Side-chain substitutions in a minibinder against CutA

The target is the divalent-cation tolerance protein CutA from Helicobacter.

Target sequence: MRLMLLQTTTTESNAKLLIEIALQSRLCPCIQQTQIQSSYVWKKDSNFSQIVSEAEVLLNFKVFKKDFKKLKKDLLENHAYELPEIVGIKLYKVSREYKKWCKNAFLDNLE

Starting binder sequence: SRVERMRALLKFMKKVRRRAAEGEELATPSEADLQEIADVVRELFGTEHSAELIEFIREYFERQFGEEYFEELMRLLQ

Structure prediction before any mutation:
């Protein structure tokens, strides 16, 4: 089984919602968030583009390849942006014990 | 549950945004649209609204409708 990252950016309040949804789905055992400053090109009109900067939250969802499509669908349905950024990143190597932990994170009734 | 209520509210705001935009980048909701959102907020969360809920709505409105429409929604919720 191949572990991947699903990466997206959103607002602070939406990030809280997306995290809760992902954990409730039992598809994603580990999520990391960070506060970022985003800069991007925004077309004002046909002649000019501007650099826009804003604060966002970056979310990295650990998910196995087989579950990626389901998680992506759930996140898209609950994303606050009309054109959300969703990126899948293949992980070259993952430490064996961490990957094992991810496989077993949703076993019933942890002690 | 709170998560289900938040999902329902977001889904409804997105529905209003899409019909109010009519292909425009920034949507212009009608008074009736704002009243519908206010009604859904009351149905899902009652009359006492947490700071988290209000900030969730504010963030959505500022990006999708404009701040003036958020202020109008707040008046309708009083």

All structures and binding effects described here are model predictions, and none has been checked by experiment.

Step 1 applies K14->I/E59->Y/Q64->R to the starting binder, the initial reference. Binder K14 hydrogen-bonds to the backbone of target L76 and H79, E59 hydrogen-bonds to target T11 and S13, and Q64 grazes target A80, Y81 and E82. The variant is predicted to bind far worse. It has no reliable pose, possibly because two polar anchors change at once.

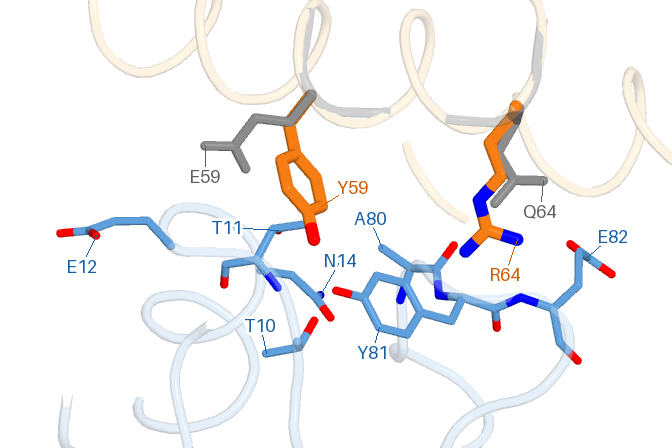
Binder E59->Y/Q64->R is laid onto the reference pose near target T11, E12 and Y81, with old side chains gray, new ones orange and target residues blue. The close-ups each come from a single predicted structure, whose polar contacts are dashed; the discussion ignores those that don't recur across predictions.

Step 2 tries R7->H/R63->M/Q64->R. Binder R7 lies against target I21 and hydrogen-bonds to N78, while R63, next to the peripheral Q64, forms a salt bridge with target E54 and contacts T11 and Y81. This set is predicted to diminish binding greatly. The binder cannot be placed with confidence, perhaps because histidine and methionine lack arginine's reach and dependable charge.

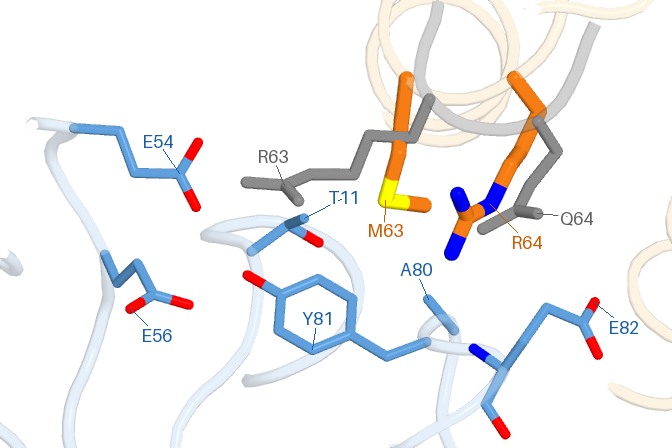
Binder R63->M/Q64->R is shown with target T11, E54, Y81 and E82.

Step 3 makes K14->E alone, replacing the lysine that bonds to the backbone of target L76 and H79. The result is expected to be a much weaker binder, and no dependable complex emerges. Lysine can donate hydrogen bonds to backbone carbonyls, whereas glutamate cannot and may also be repelled by target E82. The isoleucine in step 1 likewise lacks a side-chain donor.

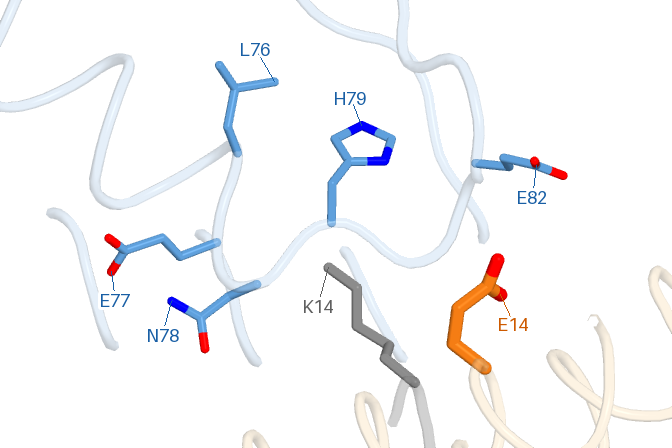
Binder K14->E is shown with target L76, H79 and E82.

Step 4 introduces V3->H/R17->E/R63->N. Binder V3 rests on target E20 and Q24, R17 rests on target E82, and R63 pairs with target E54. The variant is predicted to bind far worse, and its placement is uncertain. Removing two positive charges near target glutamates, while adding a negative one, is a plausible cause.

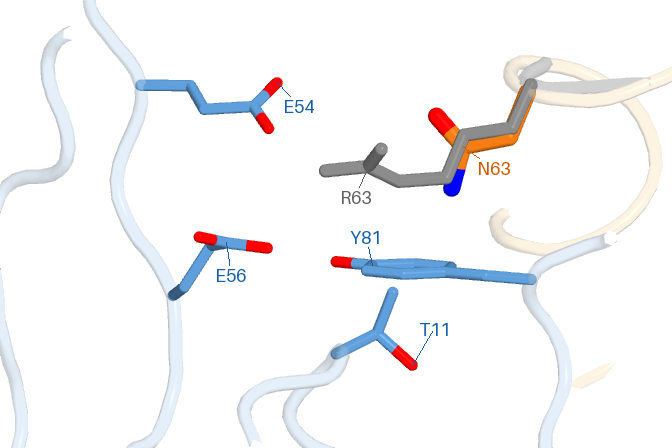
Binder R63->N is laid onto the reference pose near target T11, E54 and Y81.

Step 5 tests V3->A, shortening the helix 1 side chain that meets target E20 and Q24. The substitution is predicted to diminish binding. Alanine still touches E20 but no longer reaches Q24, which suggests that valine's extra bulk supplies useful packing.

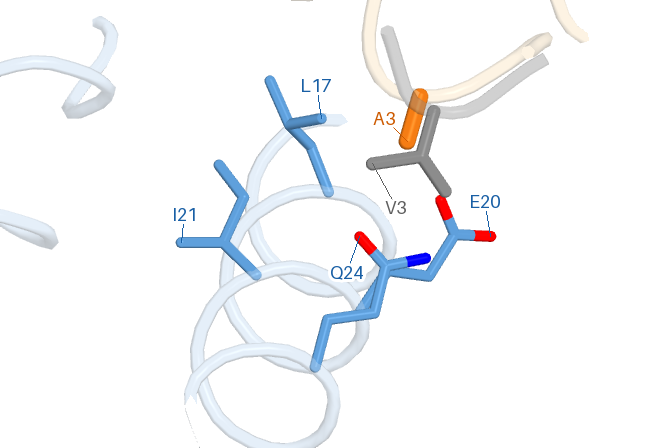
Binder V3->A is shown with target L17, E20, I21 and Q24.

Step 6 combines R18->L/E59->Q/Y60->A. Binder R18 forms a salt bridge with target E82, E59 bonds to target T11 and S13, and Y60 covers target A80. A much weaker binder is expected, so the starting design remains the reference. No convincing pose is found; the loss of an ion pair, a charged acceptor and an aromatic ring could each contribute.

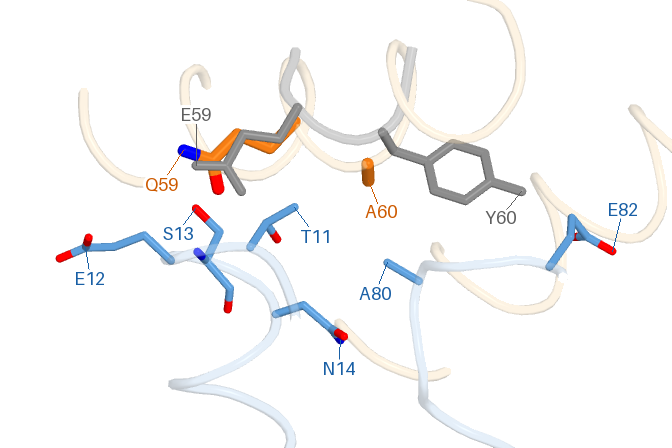
Binder E59->Q/Y60->A is laid onto the reference pose near target T11, S13 and A80.

Step 7 introduces R17->Y/E25->P/E55->L. Binder R17 lies against target E82, loop residue E25 only brushes target W42, and E55 in helix 3 grazes target S13. Together they are predicted to boost binding, and the variant becomes the reference. Y17 keeps the E82 contact, P25 settles against W42, and L55 against S13. Elsewhere, binder K14 and E52 gain packing on target A80 and K16, respectively, while binder E59 and R63 lose some. Less polar side chains probably fit the rim more closely, although no single substitution can be credited.

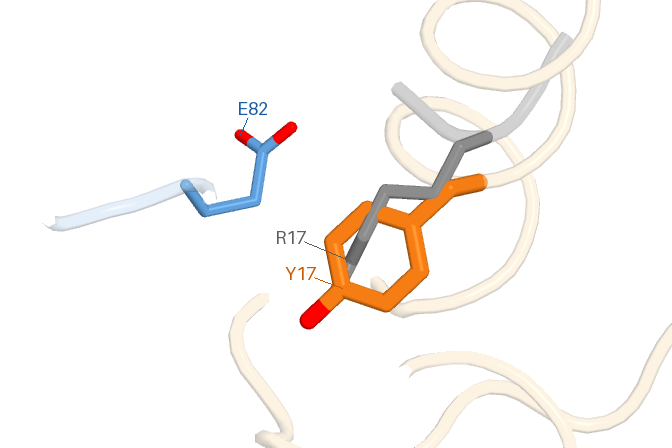
Binder R17->Y is shown with target E82.

Step 8 applies L10->H/Y17->M/E52->H. Binder L10 sits on target N78 and A80, Y17 touches target E82, and E52 forms a salt bridge with target K16. This variant is predicted to bind far worse. Its binding mode is unresolved, but polar histidine may fit poorly in the leucine's place, and the ion pair with K16 is presumably lost.

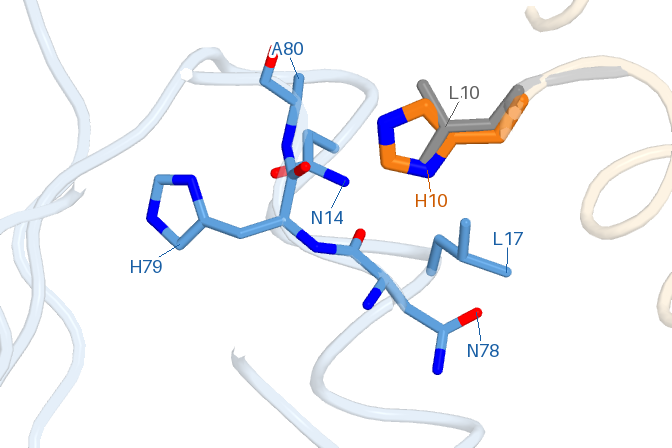
Binder L10->H is laid onto the reference pose near target L17, N78 and A80.

Step 9 tries R2->E/E4->R/P25->D. Binder R2 pairs with target E20 while lying near the like-charged target K16, E4 has no persistent contact, and P25 rests on target W42. A weaker binder is expected. Neither E2 nor R4 holds a contact, D25 only skims target W42, K43 and K44, and binder E52 and L55 lose packing. Several small losses around the rim may add up.

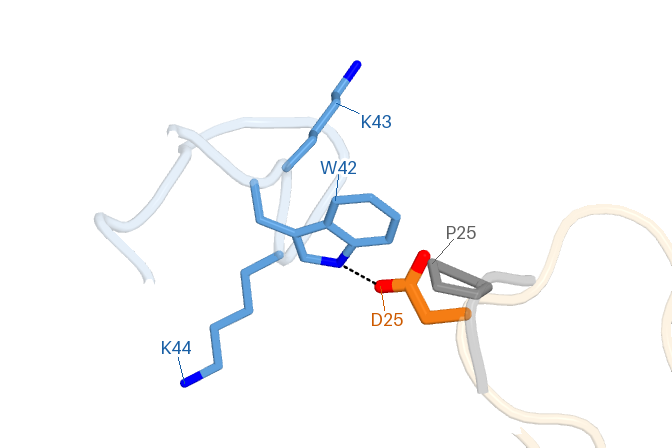
Binder P25->D is shown with target W42, K43 and K44.

Step 10 alters helix 3 with E52->W/R63->Y/Q64->H. Binder E52 pairs with target K16, R63 bonds to target E54 and Y81, and Q64 grazes target E82. The combination is predicted to bind better and becomes the reference. W52 spreads across target S13, K16 and L17 and hydrogen-bonds to the S13 backbone. Y63 retains only packing against Y81, and H64 bonds to the backbone of target A80, though binder L10 and K14 lose their packing there. Tryptophan's broad ring and NH donor may help outweigh two lost salt bridges, but its effect is not isolated.

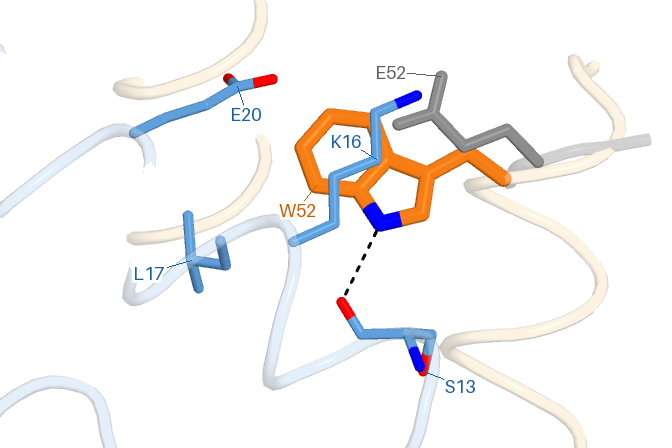
Binder E52->W is shown with target S13, K16, L17 and E20.

Step 11 makes Y17->Q/L55->R/E59->Q. Binder Y17 contacts target E82, L55 lies on target E12 and S13, and E59 hydrogen-bonds to target T11 and S13. These substitutions are predicted to diminish binding sharply. Without a trustworthy pose the cause is unclear, although poorer packing and a weaker acceptor at position 59 are both plausible.

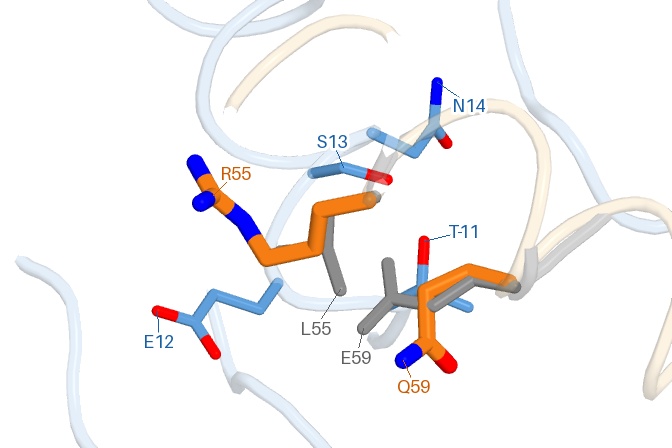
Binder L55->R/E59->Q is laid onto the reference pose near target T11, E12 and S13.

Step 12 tests Y63->R, restoring the original residue where tyrosine leans on target Y81. The result is expected to be a stronger binder and is adopted as the reference. Arginine keeps that packing and recovers the salt bridge to target E54, while binder L10 regains target A80. The ion pair is the likely benefit, implying that step 10 gained in spite of its tyrosine.

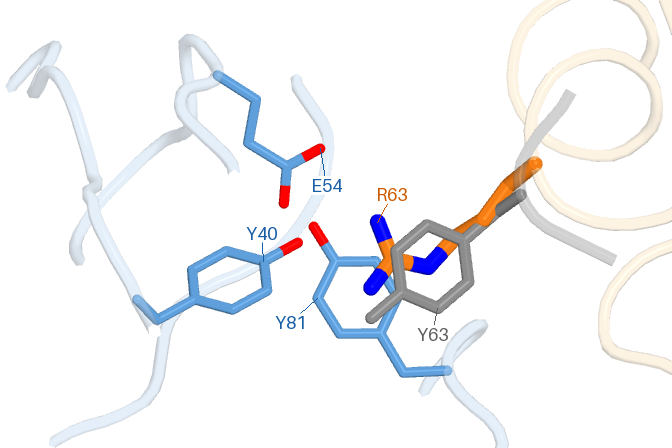
Binder Y63->R is shown with target Y40, E54 and Y81.

Step 13 combines R18->K/P25->L/H64->K. Binder R18 packs and forms a salt bridge with target E82, whereas P25 merely brushes target K44, and H64 now only skims target A80, Y81 and E82. The variant is predicted to bind far worse. K18 has no lasting contact, L25 and K64 remain marginal, and binder F56 loses its packing on target S13, N14 and L17. Lysine may be unable to reproduce arginine's grip on E82, though any of the three substitutions could underlie the wider disturbance.

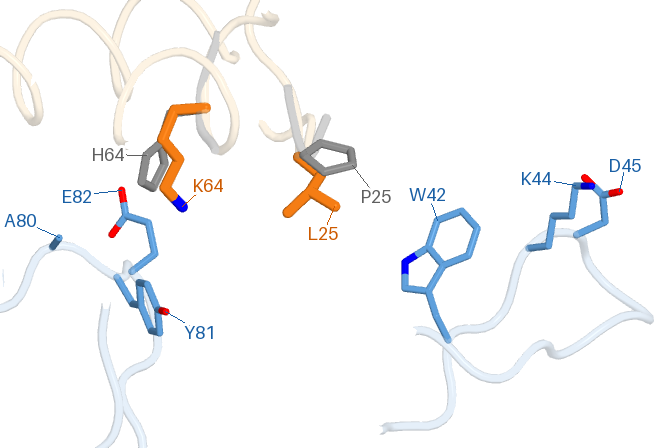
Binder P25->L/H64->K is shown with target W42, K44, A80 and E82.

Step 14 makes V3->I, enlarging the side chain beside target E20 and Q24. Predicted binding is essentially unchanged, and the reference keeps valine. Isoleucine packs only against E20, and binder R2 loses its salt bridge. Since alanine also loses Q24 yet fares worse, side-chain bulk may matter more than that particular contact.

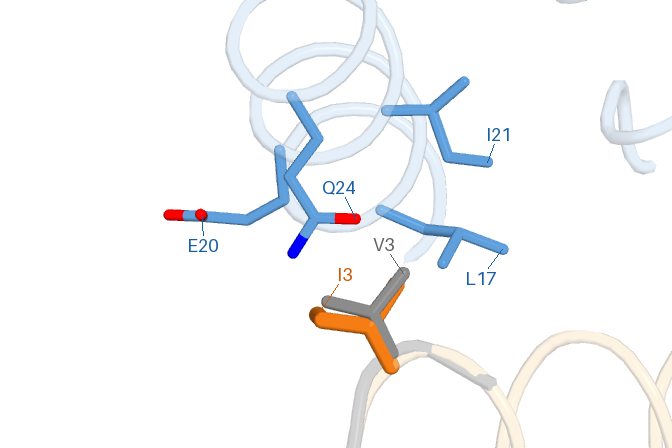
Binder V3->I is shown with target L17, E20, I21 and Q24.

Step 15 tries R2->A, removing the arginine that pairs with target E20 close to target K16. The variant is expected to bind about as well, and the reference stands. Alanine makes no steady contact, so this salt bridge seems to contribute little, perhaps because repulsion from K16 offsets it.

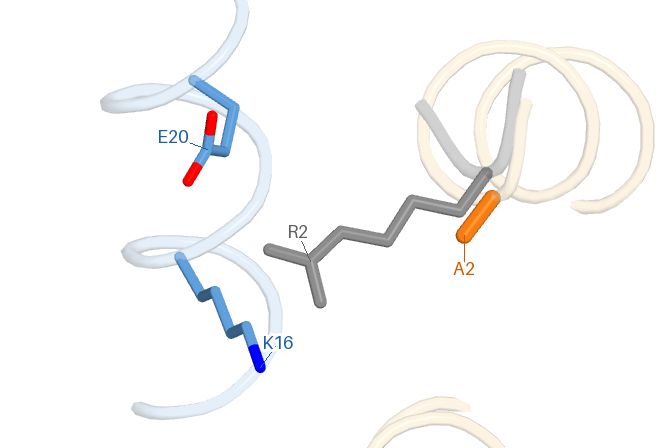
Binder R2->A is shown with target K16 and E20.

Step 16 tests E59->N, where glutamate hydrogen-bonds to target T11 and to the side chain and backbone of target S13. The substitution is predicted to diminish binding and is not kept. Asparagine still touches T11 and bonds to S13, but the bonds to T11 and the S13 backbone disappear. The shorter, neutral amide probably cannot span the same donors.

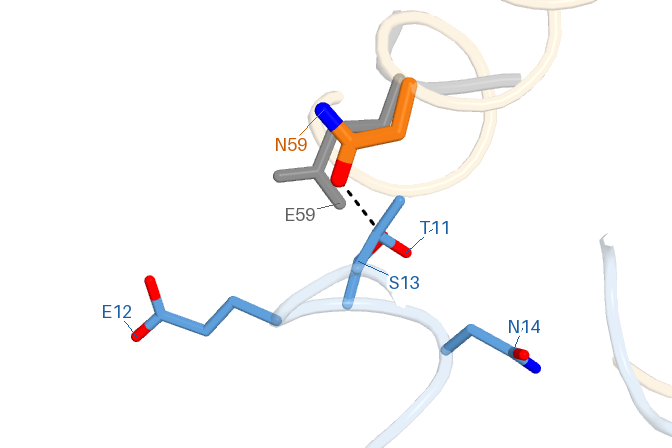
Binder E59->N is shown with target T11, E12, S13 and N14.

The best design overall is the step 12 reference, which carries R17->Y/E25->P/E52->W/E55->L/Q64->H. It is predicted to bind far better than the starting design, with a confidently modelled interface.

Final binder sequence: SRVERMRALLKFMKKVYRRAAEGEPLATPSEADLQEIADVVRELFGTEHSAWLILFIREYFERHFGEEYFEELMRLLQ

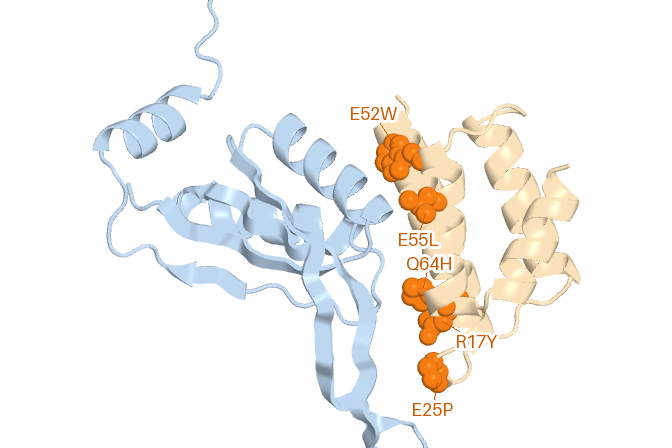
The final complex is shown with the target pale blue, the binder pale orange and side chains that differ from the start as orange spheres.

The predictions favor a binder that holds CutA through long polar side chains on helices 1 and 3. The best-supported choices are K14 as a donor to the target H79 backbone, E59 as an acceptor for target T11 and S13, and R63 as a partner for target E54. Binder R7 at target N78 and R18 at target E82 also appear useful, though they change only in combinations. Packing comes from binder L10 and Y60 on target A80, F56 on target S13, N14 and L17, and valine or isoleucine at position 3 on target E20. The predicted gains also include, as parts of groups, binder W52 and L55 along the target helix around S13, and Y17 against target E82. Binder R2 appears dispensable. The predictions argue against reversing the charge at position 14, trimming position 3 to alanine, placing a short amide at 59, or giving up the salt bridge at 63.